The target is L-2-amino-thiazoline-4-carboxylic acid hydrolase.

Target sequence: MKYAGMSFGMWVLFSGSFQKQLTAVLGYDAATAKAITKKAKPKYKAIIADLPEFEKADRFKMNIVNCAMLGAFILSMPQRPEVDRLTDYYAKAMMTAPMQWFCRKSGKSKFTAKDIAAMKATAALNAADRNPYSWNMEFYEYPDGSGYEGRFTKCGICVLMKELGLYDLAPALCRLDYTMSEAGGVTNFVRQYTLASGGPYCDCGYKKKG

Starting minibinder sequence: SPSLSKKLIRKARRKIRAAIDFYLDFFGRKGLPDFVDDLVDFGASYYKERLPGISIRTLKRQLQKIADEVVRDIFQ

Computed backbone of the complex, before any changes:
């Protein structure tokens, strides 16, 4: 994958927040946080370079690029973080004002005919399992009309985190789904399993708020 | 009248470019004008809070000019 578009934008938009939260959440002093960030950039670019190009229609490109960035930061830390601390770090590092804007914008379109059509198109594209670092997704509307879910039997985060030797930390990234739903203000996120925790699938369910 | 410095214009351009690159890669070209309007409003509010001596009208005008230049550079 080239360092351009999404992968370039991800670093520029979020690296400042990732550095800030090294101090605020993980307790590193400012000089150490800066040094970690400086080490993380070339590791991130190397991880991106080893990833395949994603099809333009593959919506999960953002998820894997973001995973690569977090992985690069973890690999650059002097000590490996505990998963609960990493979960708090990641949620705060990602929840910048631009990300909150994206979550609200995306929330406004939830449950429209256009949204449901896009979810069905994603399920069709990602059913073929052509990209080892992407997701496969099945799409189910709840019969009571309360919402829908995407159901995954392969998770690109689990694949990449395992490759990086960080698989036990993968659950820290799963929490972001709840955080993004809360920031959007339109959905209640519901989940039974994650693949990262050894479940039979990962379900990302979205229920309409009251 | 007060305006953004050359240093701040360069920083704003880099962030505006990153945001537009991110948008295009995720959503494509559809809705880009509306996203640029929201991005300019967000940026103007950000700089107004930090630089209260610059008018919101001047901030929006400068940031809109930057965003227009970035869009042209991308689609040349």

All structures and shifts in binding described here are computed predictions, untested by measurement.

The first step makes the change F22->I in the binder's first helix, where the phenylalanine lies against target M6, M10, L13 and M62. The variant is predicted to bind much more tightly and becomes the working design. Isoleucine keeps target M6 and M10, gives up L13 and M62, and reaches G9, while binder A18 also comes to rest on G9. Because glycine leaves a helix backbone exposed, a more compact side chain may let the two helices fit together more closely.

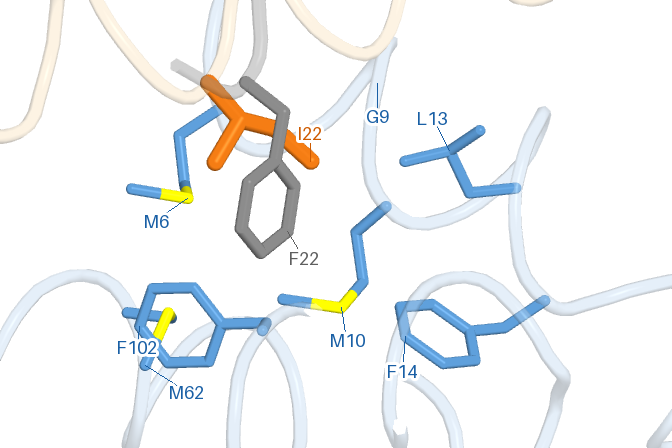
F22->I with target M6, G9, M10, L13 and M62; in close-ups the old side chain is gray, the new one orange and target residues blue. These views use one predicted model apiece and draw its polar contacts as dashes; only those that persist from model to model count as bonds in the text.

The second step pairs A19->I with F26->L on the same helix. The alanine only grazes target L13, and the phenylalanine rests on target M6 and R59. The modelled interaction gets much stronger, and both changes are carried forward. Binder I19 now sits against target L13 and P98, L26 retains target M6, and binder F35 gains target K105. Filling spare room with a larger nonpolar side chain at position 19 is a plausible reason, but the two contributions cannot be separated.

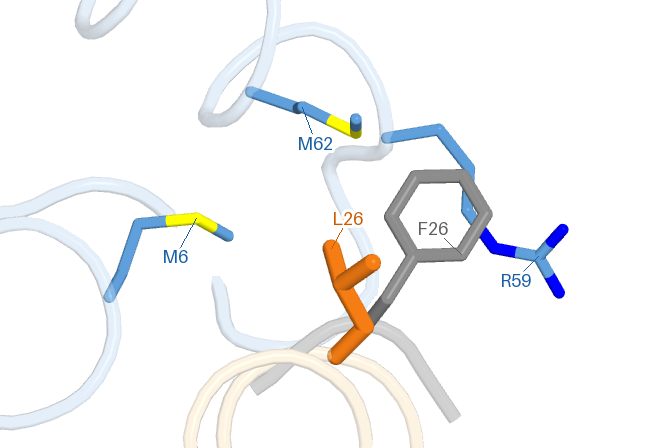
F26->L beside target M6, R59 and M62.

In the binder's second helix, F42->I replaces a ring that spans target A97, P98 and W101. This is expected to reduce affinity greatly, so F42 stays. Isoleucine reaches only W101, and the effect spreads: binder L39 loses target W101, and binder F35 loses target K105. Aromatic rings pair well with both proline and tryptophan, and a shorter, branched side chain probably cannot cover the same surface.

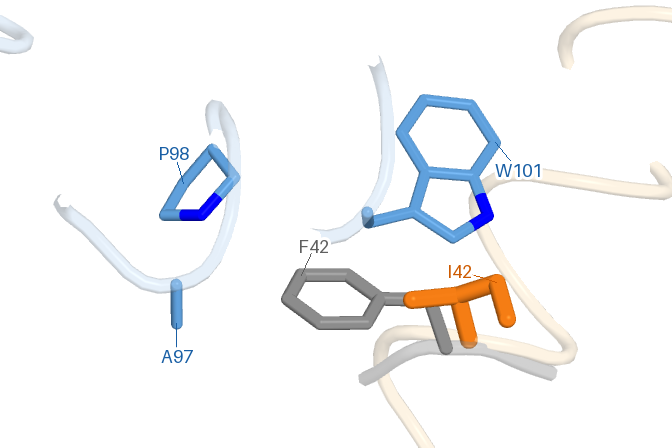
F42->I beside target A97, P98 and W101.

The change I22->L swaps one isomer for another. In the working design, binder I22 touches target M6, G9, M10 and L13. The leucine variant is predicted to bind far more weakly and is set aside. It holds M6 and L13 but loses G9 and M10. Since size and hydrophobicity hardly differ, shape is the likely cause: isoleucine branches next to the backbone, and leucine one carbon farther out.

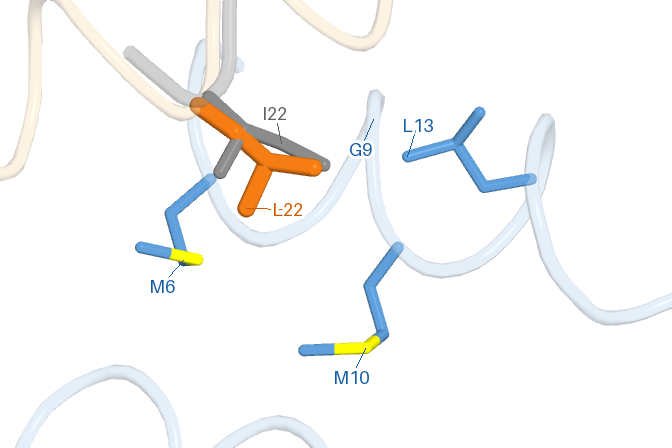
I22->L among target M6, G9, M10 and L13.

Next comes D25->Y in the first helix. The aspartate lies against target M6, hydrogen-bonds to its backbone and forms a salt bridge with target K61. The modelled interaction gets much weaker, and D25 is retained. Tyrosine leans on M6 and K61 without those polar bonds and instead hydrogen-bonds to the backbone of target D58. Binder I22 also loses target G9, suggesting that the bulky ring disturbs the seating of the helix.

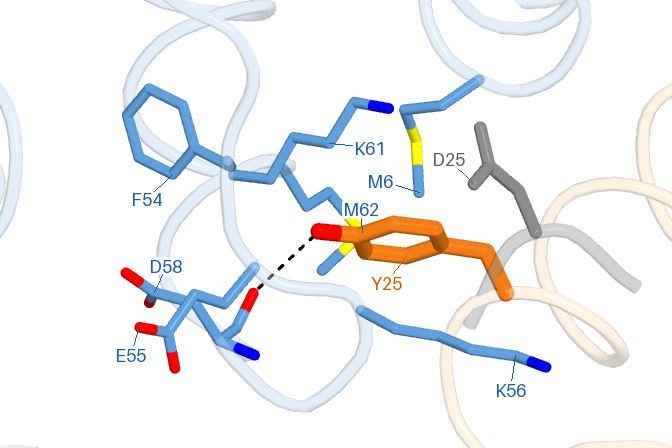
D25->Y with target M6, K56, D58, K61 and M62.

The sixth step combines L39->Y and F42->I in the second helix. The leucine touches target W101, and the phenylalanine covers target A97, P98 and W101. The pair is expected to reduce affinity sharply and is not kept. The binder can no longer be placed reliably on the target, so its new contacts are unknown. Because F42->I is already costly alone, the result says little about tyrosine at position 39.

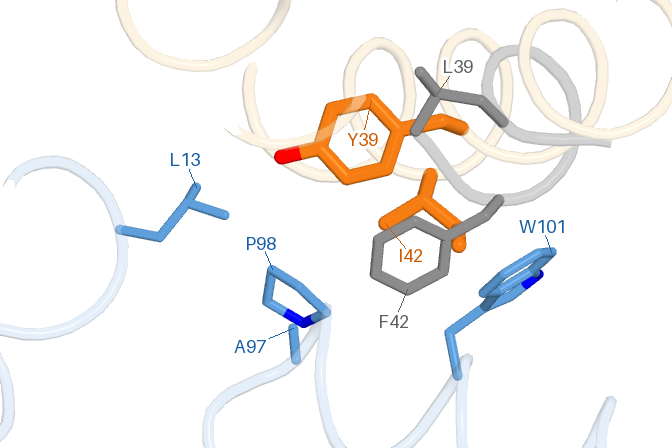
L39->Y and F42->I with target L13, A97, P98 and W101.

Back on the first helix, A18->I is made together with D21->L. The alanine nestles against target G9, V12 and L13, and the aspartate against target G5. This variant is predicted to bind much more weakly, leaving the working design as it is. Binder I18 has the same partners as the alanine, whereas L21 finds no lasting contact. Extra bulk at position 18 may hold the helices apart, although either change could be responsible.

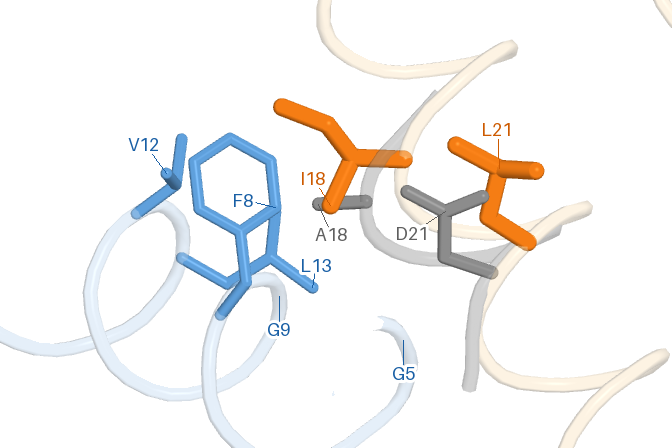
A18->I and D21->L facing target G5, F8, G9, V12 and L13.

The change D25->V returns to the binder aspartate that bonds with target K61 and the backbone of target M6. Predicted affinity is about the same, and the working design keeps D25. Valine makes nonpolar contact with both target residues, and binder L26 gains target M62. This packing may make up for the lost polar bonds, whose net value is often modest when water competes for them. It also points to bulk as the likelier problem with tyrosine.

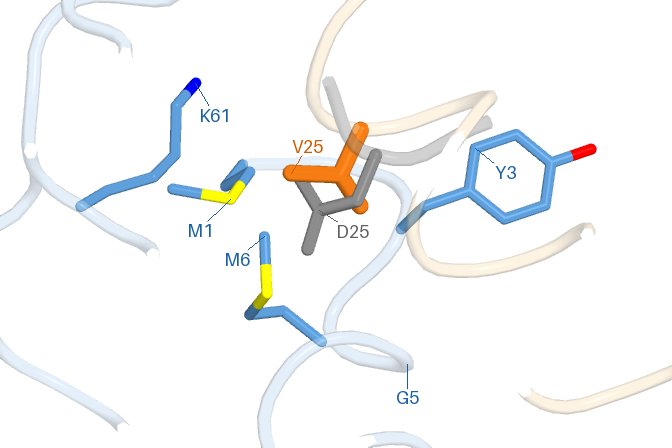
D25->V near target Y3, G5, M6 and K61.

The ninth step moves to the binder's third helix with R72->E and F75->L. Neither original residue has a persistent partner on the target. The modelled interaction is essentially unchanged, and the pair is not adopted. The new side chains also stay clear of the target, which probably explains why a reversed charge and a lost ring together matter so little.

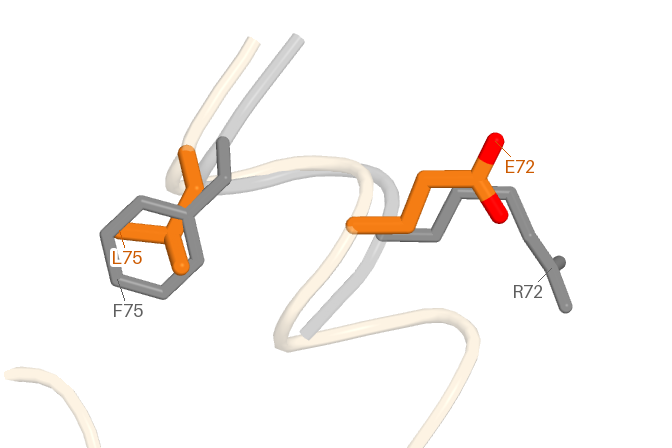
R72->E and F75->L, with no target residue near enough to be drawn.

The following step joins I22->V in the first helix to D38->E in the second. The isoleucine contacts target M6, G9, M10 and L13, and the aspartate forms a salt bridge with target K105. Together the changes are expected to reduce affinity greatly, and both are dropped. Valine no longer reaches L13, and glutamate lies on target W101 instead of pairing with K105. The whole binder shifts, its A18 moving from target G9 and V12 toward F8. Either the shorter side chain or the lost salt bridge could underlie the slip.

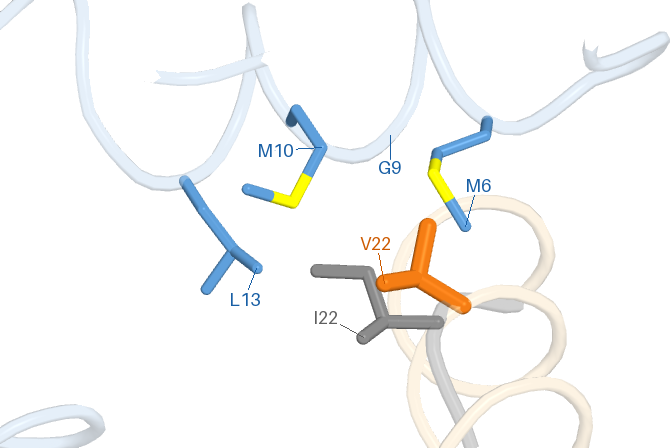
I22->V among target M6, G9, M10 and L13.

The changes F35->V and L39->K alter neighbouring turns of the second helix. Both original residues touch target W101, and the phenylalanine also meets target K105. The modelled interaction gets far weaker, so neither change is kept. Binder V35 retains W101 alone, K39 only brushes it, and binder F42 loses target P98. The tryptophan seems to favor broad nonpolar cover, which a smaller residue and a charged one together supply poorly.

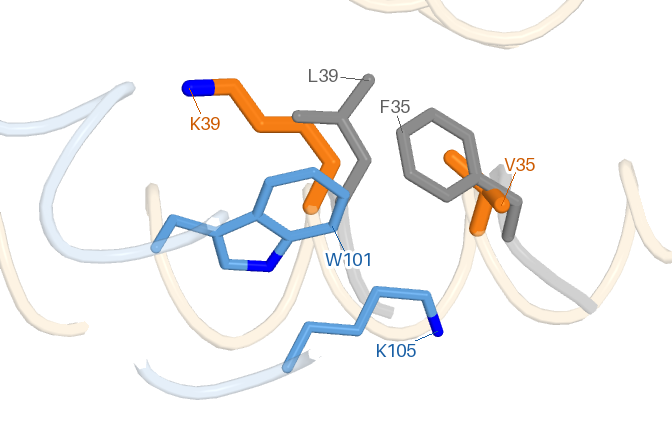
F35->V and L39->K beside target W101 and K105.

The twelfth step makes the single change D21->V, at the first-helix aspartate that rests on target G5. It is expected to enhance affinity and enters the working design. Valine makes only light contact with target G5, F8 and G9. Elsewhere, binder L26 gains target R59 and binder I19 loses target P98. These contacts do not clearly explain the gain, though an uncharged side chain may shed water more easily beside this largely nonpolar patch.

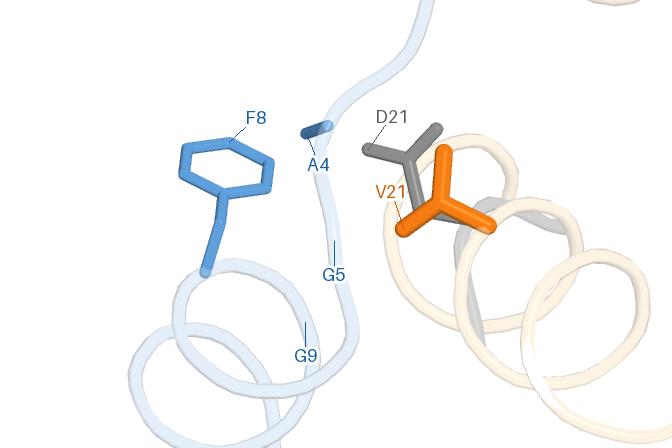
D21->V facing target A4, G5, F8 and G9.

On this background, L24->W is tried with D25->V in the first helix. The leucine has no regular contact with the target, while the aspartate still bonds to target K61 and the M6 backbone. The variant is predicted to bind about as tightly as the working design and is not taken up. Binder W24 finds no partner, and V25 again lies against target M6 and K61. This supports the inference that compact packing can stand in for the polar bonds at position 25.

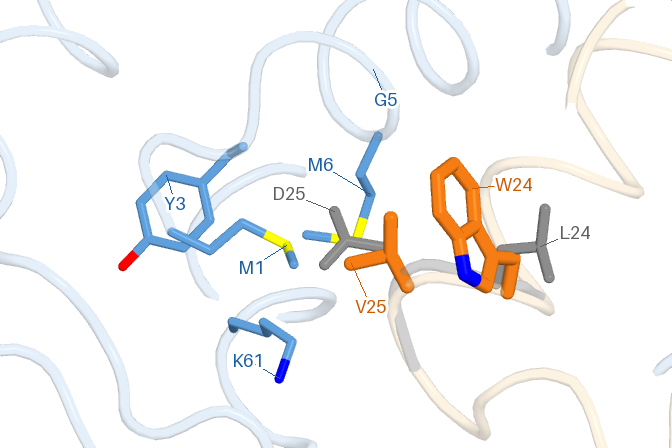
L24->W and D25->V with target Y3, G5, M6 and K61.

The change I22->F restores the starting residue at a binder position that now touches target M6 and G9. The modelled interaction gets much weaker, and I22 remains. The ring keeps both partners and adds target M10 and M62, so lost contacts cannot account for the result. As the first step suggests, phenylalanine is probably too bulky for a close fit here, however many neighbours it reaches.

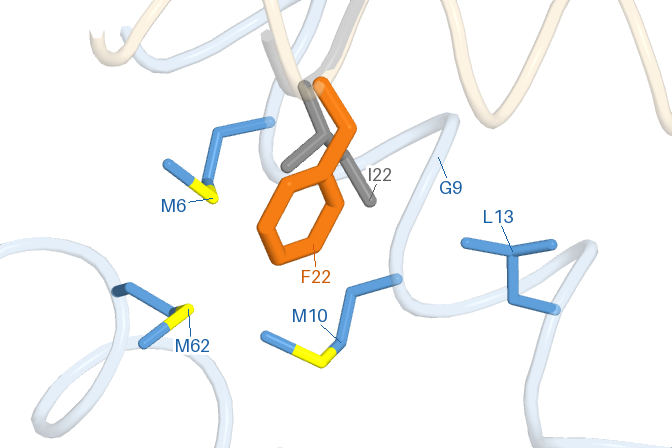
I22->F among target M6, G9, M10, L13 and M62.

The fifteenth step couples V21->L with F42->V. The valine in the first helix skims target G5, F8 and G9, and the phenylalanine in the second lies across target A97, P98 and W101. The variant is predicted to bind far more weakly and is discarded. Binder L21 settles on target G5 and F8, but V42 holds only W101, and binder F35 loses target K105. The resemblance to F42->I makes the missing ring the likelier cause, though the leucine is not tested alone.

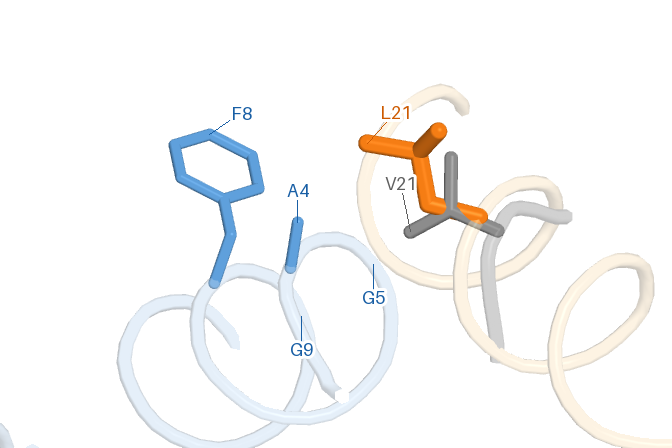
V21->L facing target A4, G5, F8 and G9.

Another step combines K15->R in the first helix with Q76->S at the binder's C-terminus. The lysine lightly contacts target V12 and L13, and the glutamine has no stable partner on the target. Expected affinity hardly moves, and the working design stands. Arginine merely grazes L13, and serine remains unengaged. Binder I19 regains target P98, while binder L26 and F27 lose target R59. Both changes preserve the character of peripheral residues, which may be why they are tolerated.

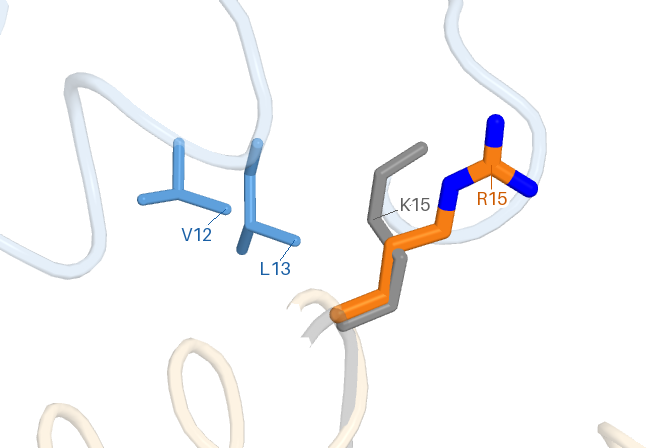
K15->R near target V12 and L13.

The change F42->Q puts a polar amide in place of the binder ring that covers target A97, P98 and W101. It is expected to reduce affinity, and F42 is kept. Glutamine touches only W101, and binder F35 again loses target K105, although binder I22 picks up target M10 and L13. Like isoleucine and valine, glutamine leaves A97 and P98 without this partner, suggesting that the breadth of the ring is what counts.

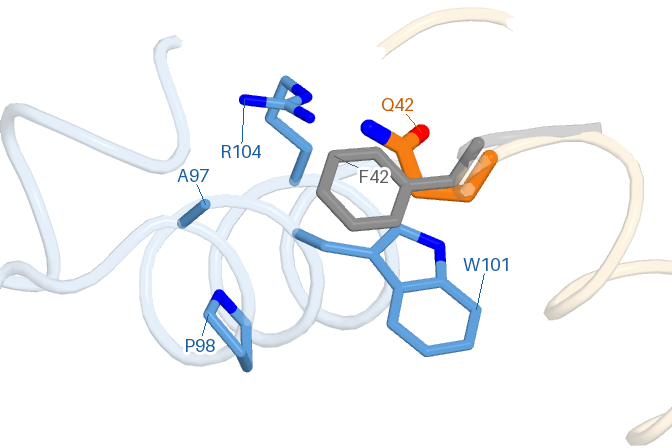
F42->Q beside target A97, P98, W101 and R104.

The best design of the series is the working design from the twelfth step. It carries A19->I, D21->V, F22->I and F26->L, is placed on the target with confidence, and is predicted to bind much more tightly than the starting design.

Final sequence: SPSLSKKLIRKARRKIRAIIVIYLDLFGRKGLPDFVDDLVDFGASYYKERLPGISIRTLKRQLQKIADEVVRDIFQ

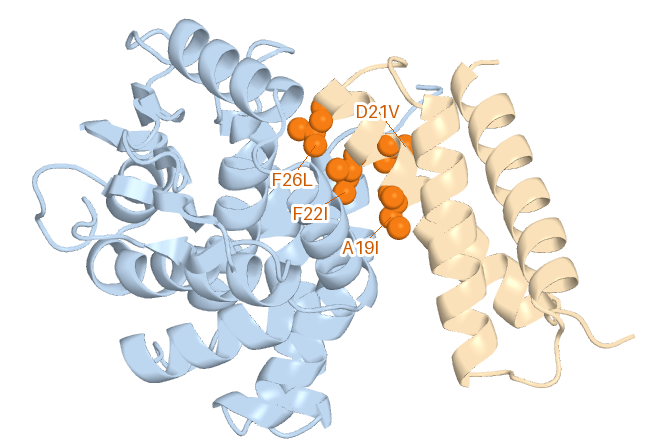
The whole final complex, with the target pale blue, the binder pale orange and the side chains that differ from the start as orange spheres.

The predictions favor a binder whose first helix lays compact, mostly nonpolar side chains along the target stretch from G5 to L13. Binder position 22, over target M6 and G9, is particular about shape: isoleucine is strongly preferred to phenylalanine or leucine, and valine fares poorly in the pair that includes it. Valine is favored over aspartate at binder position 21, and I19 and L26 are favored jointly. Alanine is the safer choice at position 18, although isoleucine is tried there only in combination. Position 25, facing target M6 and K61, accepts either a salt-bridging aspartate or a small nonpolar valine, but not tyrosine.

On the binder's second helix, the predictions favor broad nonpolar cover for target A97, P98 and W101. Phenylalanine at position 42 has the clearest support, and smaller or polar replacements are best avoided. Binder F35 and L39 around target W101, and binder D38 paired with target K105, also appear worth keeping, on the evidence of paired changes only. The changes tried at binder positions 15, 24, 72, 75 and 76, at or beyond the rim of the interface, bring no predicted gain in affinity.